The target is a flavodoxin, a member of a family of small electron-transfer proteins. The site is a surface of loops and short helical stretches that mixes aromatic, polar and charged side chains, and the binder is a 65-residue minibinder with three helices.

Target sequence: MNKPLVAYFSASGTTAKAAAVLAQATKADIYEIVPETPYTPADLDWTDRSSRTTKEKNDPSFRPAIGSKSLDVSPYDTIYLGFPIWWYTAPSIIKTFLESHDFSGKTIVLFATSGGSGLGSTAKDLQPSCPGATIKSGKLLNGRQTVESATKWLNSFK

Starting binder: SVEELREQMKSFDMEYTEEVLRRALRRLKRELRRARRSPGSSPEEIRILREMIRFVKRRLRRFEQ

The two are predicted to dock like this:
Amino acid sequence: MNKPLVAYFSASGTTAKAAAVLAQATKADIYEIVPETPYTPADLDWTDRSSRTTKEKNDPSFRPAIGSKSLDVSPYDTIYLGFPIWWYTAPSIIKTFLESHDFSGKTIVLFATSGGSGLGSTAKDLQPSCPGATIKSGKLLNGRQTVESATKWLNSFK
Amino acid sequence: SVEELREQMKSFDMEYTEEVLRRALRRLKRELRRARRSPGSSPEEIRILREMIRFVKRRLRRFEQ
Repeated sequence: MNKPLVAYFSASGTTAKAAAVLAQATKADIYEIVPETPYTPADLDWTDRSSRTTKEKNDPSFRPAIGSKSLDVSPYDTIYLGFPIWWYTAPSIIKTFLESHDFSGKTIVLFATSGGSGLGSTAKDLQPSCPGATIKSGKLLNGRQTVESATKWLNSFK
Repeated sequence: SVEELREQMKSFDMEYTEEVLRRALRRLKRELRRARRSPGSSPEEIRILREMIRFVKRRLRRFEQ
């Protein structure tokens, strides 16, 4: 049984906290997807039509660059992929990540944090970015997570 | 446009911080003042801006408690 990977993007730290607990519960390696250009509070202002988060949402082909160290995904069969919900789906940088690696034959399990939205159709939205992968809509990990709560989810999910 | 403002309202579920909310509130209040002075602004635009301001204020109260 190969060790899983927990890969995540976090703008405010909320997803990072959920990812850390999940990685501990699964004994996974952990990888942060870090934008080459960090998001500022002005960039995250979704009420501003000219903000970076709004511009990225309005350009479905846009791919924000990743500045983190290179990752070799070949050792992993299962990837837990985490992000905040933006505009009812994954942030565009998640597509950058998926398109930068070969996930064919791998299982990708989504997890997310939000102000209230679930994952909805995010798995379908991401599938074109990772041909040959099996994407599963996993769980909304809002609120306090513990190793015990994550383990219960993982045991029921399979 | 009014349609763009309506689309912005649909993403209230995004993660946000106190700093992002405070910046948004200042900007929305400024935008509302400009809209009230402009002869070309619609009443619907003004109503949506007020709704956005109310939402942001409600979220900010969570950080004050």

All structures and binding outcomes here come from computation, and none has been measured. Each trial edits the current lead, which is at first the starting binder.

## Trial 1: Positions 23 and 27

Arg23→Met and Arg27→Leu together score below the current lead. In the binder's second helix, Arg23 rests against the target's Pro41 and Ala42, while Arg27 forms salt bridges with target Asp45 and Asp48 and hydrogen-bonds to Thr47. The variant cannot be placed reliably. Hydrophobic replacements may suit this acidic patch poorly, but neither edit is tested alone.

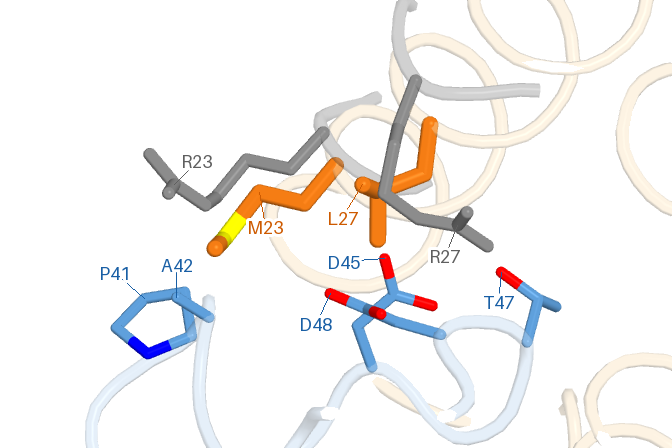
Arg23→Met and Arg27→Leu, overlaid on the earlier pose near target Pro41, Ala42, Asp45, Thr47 and Asp48, with old side chains gray, new ones orange and target residues blue. These views use one predicted model apiece and draw its polar contacts as dashes; the text goes by what most predictions agree on, which may be fewer bonds.

## Trial 2: Positions 4 and 55

Glu4→Tyr with Phe55→His scores about level with the current lead and is not kept. In the first helix, Tyr4 retains contact with target Arg49 and adds a hydrogen bond to its backbone. In the third, His55 lacks phenylalanine's steady contact with target Trp46. The changes may offset each other, or both may matter little.

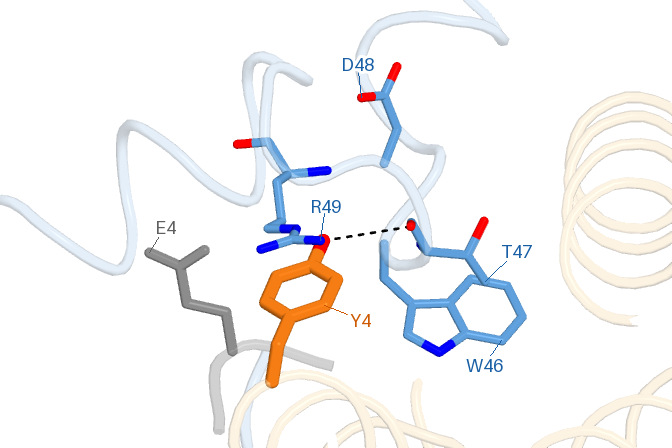
Glu4→Tyr beside target Trp46, Thr47, Asp48 and Arg49.

## Trial 3: Position 11

Ser11→Gly scores above the current lead and is carried forward. Serine, in the first helix, lies against target Trp87, whereas glycine only grazes Trp46 and Trp87. Binder Lys10 now reaches Trp87, and binder Glu7 forms a salt bridge with target Lys57. Removing the side chain may let the helix settle more comfortably.

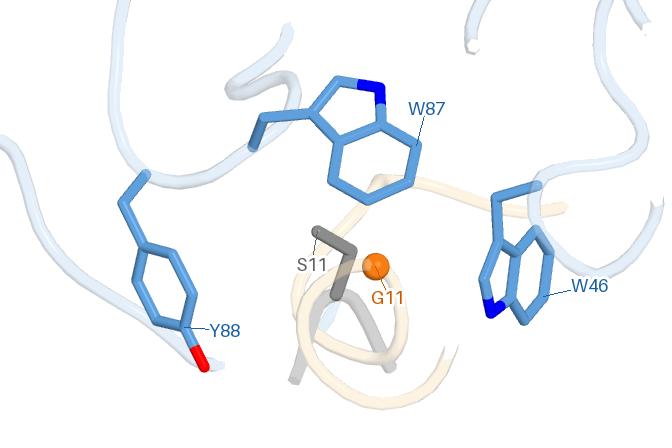
Ser11→Gly near target Trp46, Trp87 and Tyr88.

## Trial 4: Position 13

With Asp13→Tyr, the design scores above the current lead and replaces it. In the binder's loop, aspartate hydrogen-bonds to target Tyr88, Gly115 and Ser117. Tyrosine gives up Tyr88 but lies along Gly115, Gly116 and Ser117, extending the backbone hydrogen bonding to Gly116. Glycines leave their backbone exposed, which plausibly suits a flat ring. Binder Glu15 also gains a hydrogen bond to target Thr14.

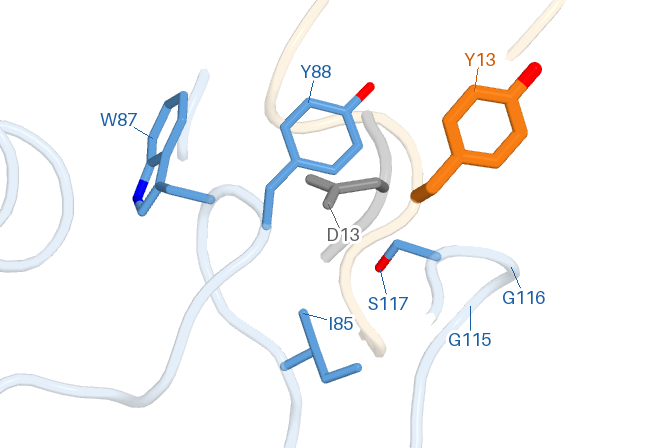
Asp13→Tyr with target Trp87, Tyr88, Gly115, Gly116 and Ser117.

## Trial 5: Position 16

Tyr16→His scores above the current lead and is adopted. Both rings contact target Trp46 from the binder's loop, and binder Lys10 loses its contact with target Trp87. The smaller ring may fit better, but the contacts do not explain the gain.

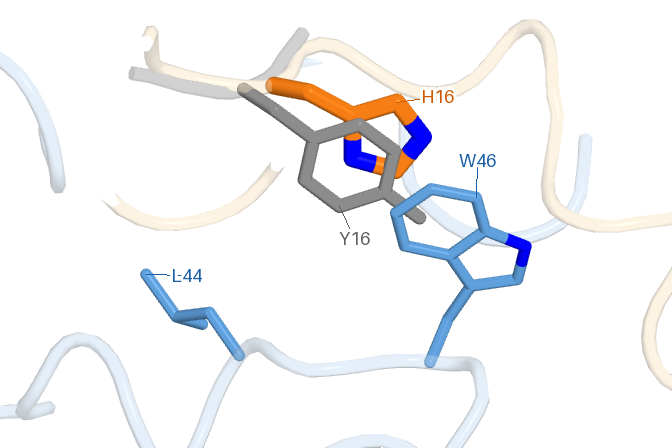
Tyr16→His beside target Leu44 and Trp46.

## Trial 6: Methionine at position 19

Glu19→Met scores far below the current lead. Glutamate, early in the second helix, leans on target Pro41. Methionine might seem a natural partner for a proline ring, yet the model finds no dependable binding arrangement.

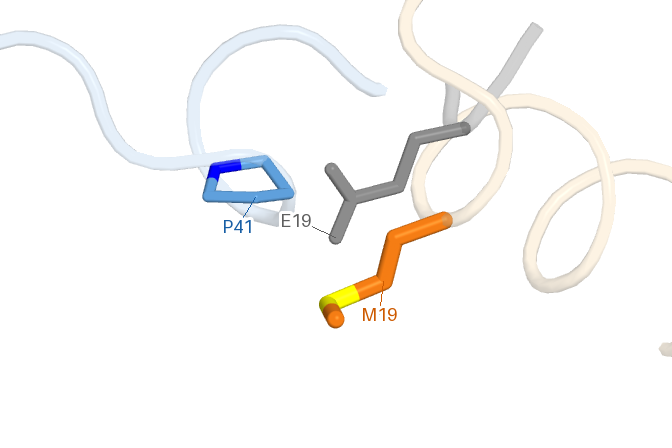
Glu19→Met beside target Pro41.

## Trial 7: Tyrosine at position 19

Glu19→Tyr lands far below the current lead, again with an uncertain placement. Both a flexible and an aromatic replacement fare badly, suggesting that glutamate's charge or affinity for water matters. Its contact with target Pro41 does not reveal why.

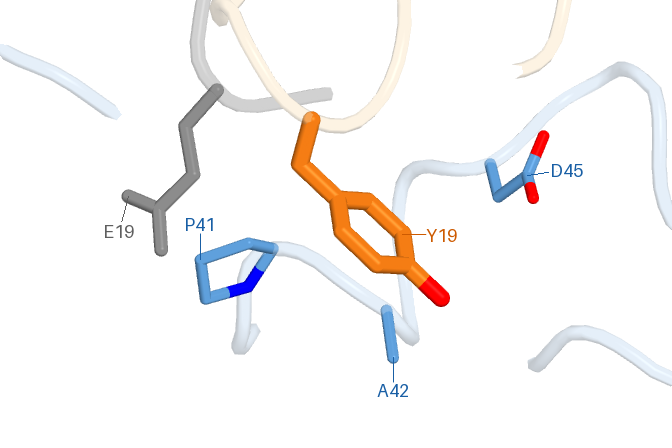
Glu19→Tyr near target Pro41, Ala42 and Asp45.

## Trial 8: Valine at position 27

Arg27→Val puts the design far below the current lead, with no trustworthy model of the complex. Valine cannot reproduce arginine's salt bridges to target Asp45 and Asp48, and its side chain offers no hydrogen bonds instead. As with leucine, a nonpolar group seems mismatched here.

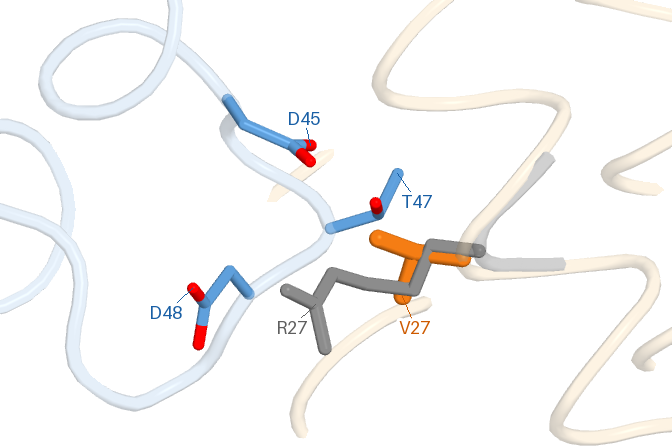
Arg27→Val, overlaid on the earlier pose near target Asp45, Thr47 and Asp48.

## Trial 9: Position 59

Arg59→Lys scores about the same as the current lead and is set aside. Either side chain only brushes target Gly115 from the third helix, so exchanging positive residues at this edge appears to matter little.

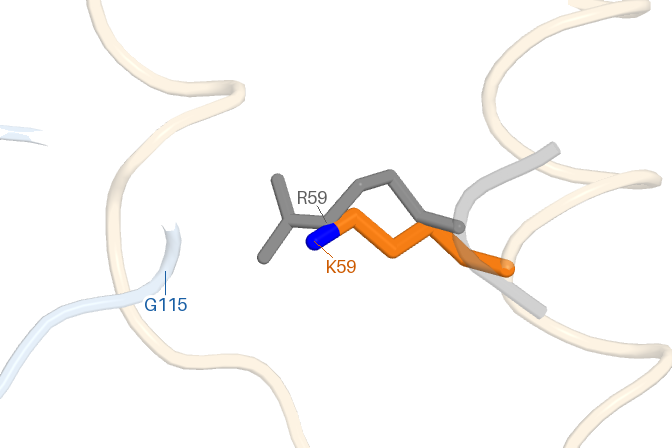
Arg59→Lys near target Gly115.

## Trial 10: Positions 24 and 56

The pair Ala24→Ser and Val56→Ser scores below the current lead. In the second helix, Ser24 keeps alanine's contacts with target Trp46 and Thr47 and adds a hydrogen bond to Asp45. In the third, Ser56 largely loses valine's contact with Trp46. The new bond may not repay a more polar setting around the tryptophan, though this trial cannot separate the edits.

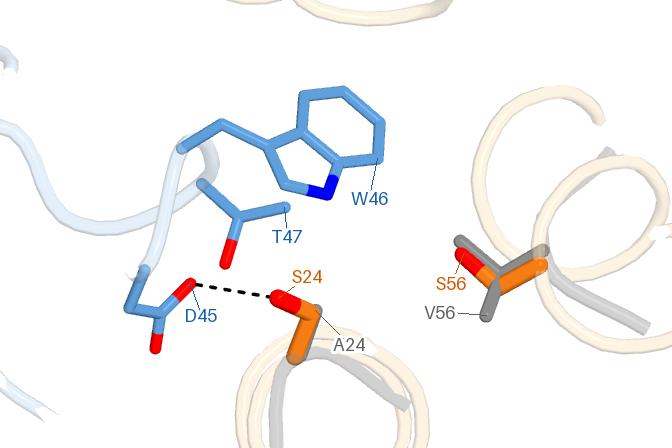
Ala24→Ser and Val56→Ser around target Asp45, Trp46 and Thr47.

## Trial 11: Position 24

On its own, Ala24→Ser also scores below the current lead. Serine still touches target Trp46 and Thr47, this time without bonding to Asp45. Sheltering a hydroxyl there may be costly, and serine favors helices less than alanine does. This edit is enough to cause a drop, leaving the effect of Val56→Ser unresolved.

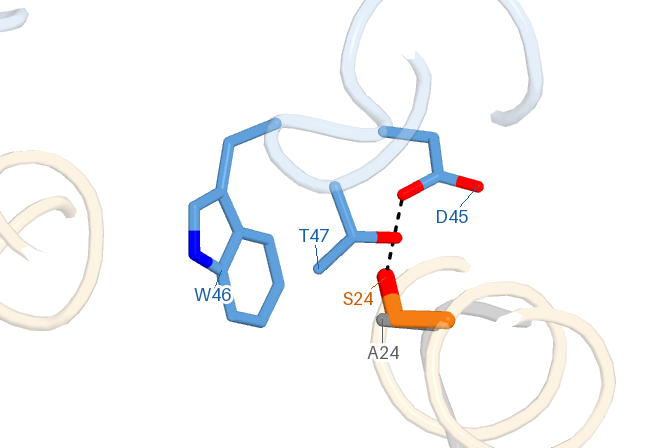
Ala24→Ser beside target Asp45, Trp46 and Thr47.

## Trial 12: Positions 11 and 13

Combining Gly11→Leu and Tyr13→His gives a design that scores far below the current lead and has no convincing placement. Leucine may crowd target Trp46 and Trp87, while histidine may cover target Gly115 to Ser117 less well than tyrosine. Either or both could be responsible.

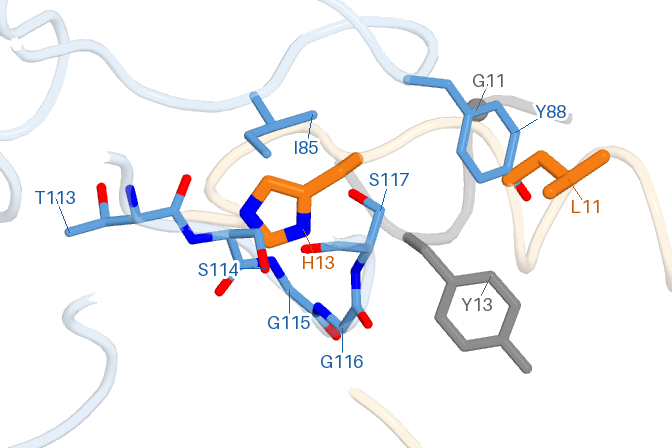
Gly11→Leu and Tyr13→His, overlaid on the earlier pose near target Ile85, Tyr88 and Thr113 to Ser117.

## Trial 13: Lysine at position 27

Arg27→Lys scores far below the current lead. Lysine still contacts target Thr47 and Asp48 and hydrogen-bonds to the Thr47 backbone, but the salt bridges to Asp45 and Asp48 disappear. Positive charge alone seems insufficient, so the shape of the polar group probably matters.

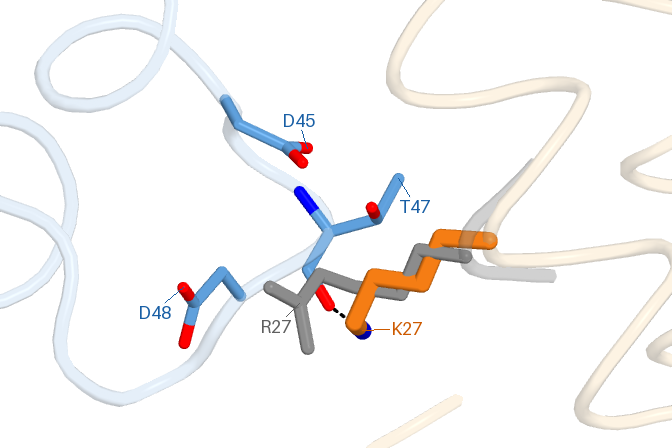
Arg27→Lys with target Asp45, Thr47 and Asp48.

## Trial 14: Glutamine at position 20

Val20→Gln falls far below the current lead. From the second helix, valine nestles among target Pro41, Leu44 and Trp46. Glutamine loses the Trp46 contact, as does neighboring binder Leu21. A longer, polar side chain probably disrupts this hydrophobic cluster.

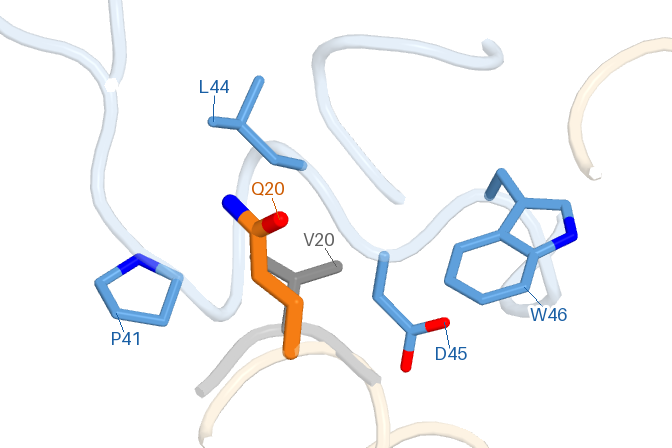
Val20→Gln among target Pro41, Leu44, Asp45 and Trp46.

## Trial 15: Threonine at position 20

Val20→Thr scores below the current lead, though less severely than glutamine. Threonine shares valine's branched shape and keeps target Leu44 and Trp46, but loses Pro41. The two trials suggest that both compact shape and nonpolar character count here.

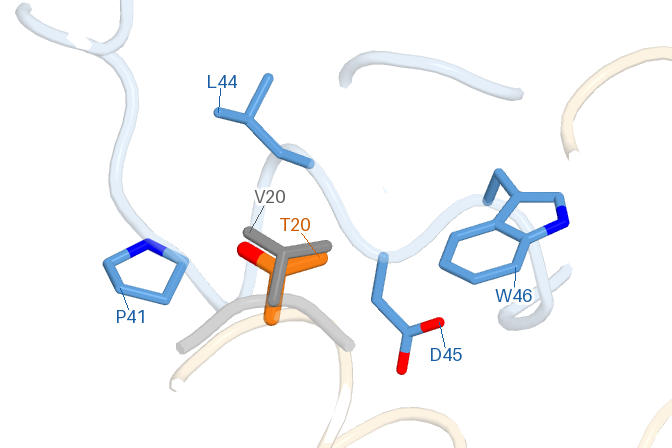
Val20→Thr among target Pro41, Leu44, Asp45 and Trp46.

## Trial 16: Positions 12 and 27

Together, Phe12→Met and Arg27→Asn score above the current lead and are kept. In the first helix, Met12 maintains phenylalanine's contact with target Trp46. Asn27 gives up the salt bridges but hydrogen-bonds to both the backbone and side chain of target Thr47. Those salt bridges are therefore dispensable in this combination. The short amide may suit Thr47, or methionine may fit Trp46 better, but neither edit can take the credit alone.

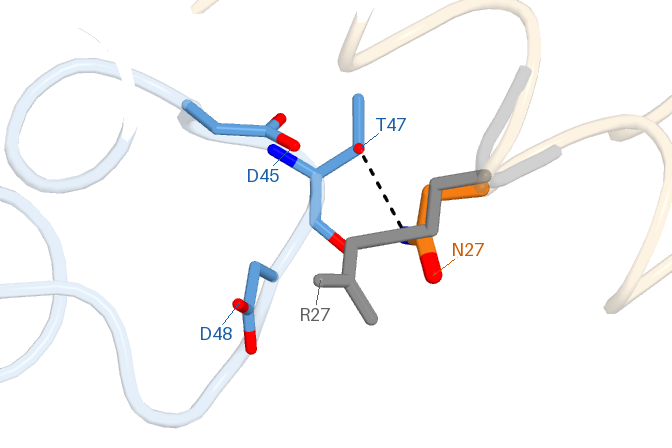
Arg27→Asn with target Asp45, Thr47 and Asp48.

## What the predictions favor

The best design carries Ser11→Gly, Phe12→Met, Asp13→Tyr, Tyr16→His and Arg27→Asn. It scores far above the starting binder, with a confidently predicted interface.

Final binder: SVEELREQMKGMYMEHTEEVLRRALRNLKRELRRARRSPGSSPEEIRILREMIRFVKRRLRRFEQ

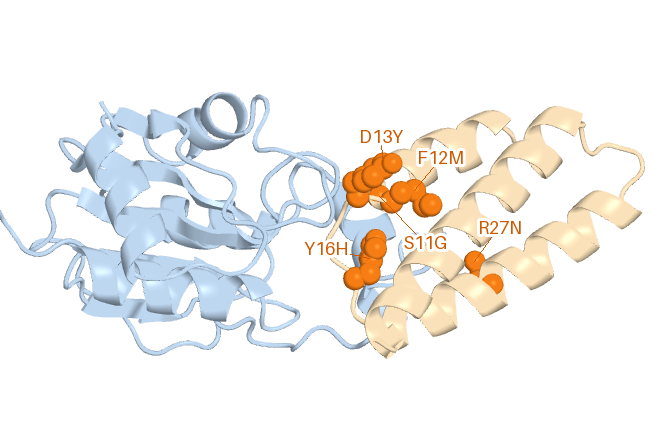
The whole final complex, with the target pale blue, the binder pale orange and side chains that differ from the start as orange spheres.

The predictions favor a largely nonpolar cradle for target Trp46, formed by binder Met12, His16, Val20, Leu21, Ala24 and Val56. Position 20 does best compact and hydrophobic, position 24 with alanine, and position 16 with histidine rather than tyrosine.

In and around the binder's loop, they favor glycine at 11 and tyrosine at 13, the latter pairing its backbone with target Gly115 to Ser117. Binder Met14 contacts target Trp86 and Trp87, and binder Glu15 hydrogen-bonds to target Ser12, Thr14 and Thr113, though neither position is varied.

Binder position 27 appears to need well-placed polar contacts: arginine bridging target Asp45 and Asp48 or, alongside Met12, asparagine bonding to target Thr47. The predictions argue against valine or lysine there, methionine or tyrosine in place of Glu19, polar side chains at 20 and 24, and leucine at 11 combined with histidine at 13.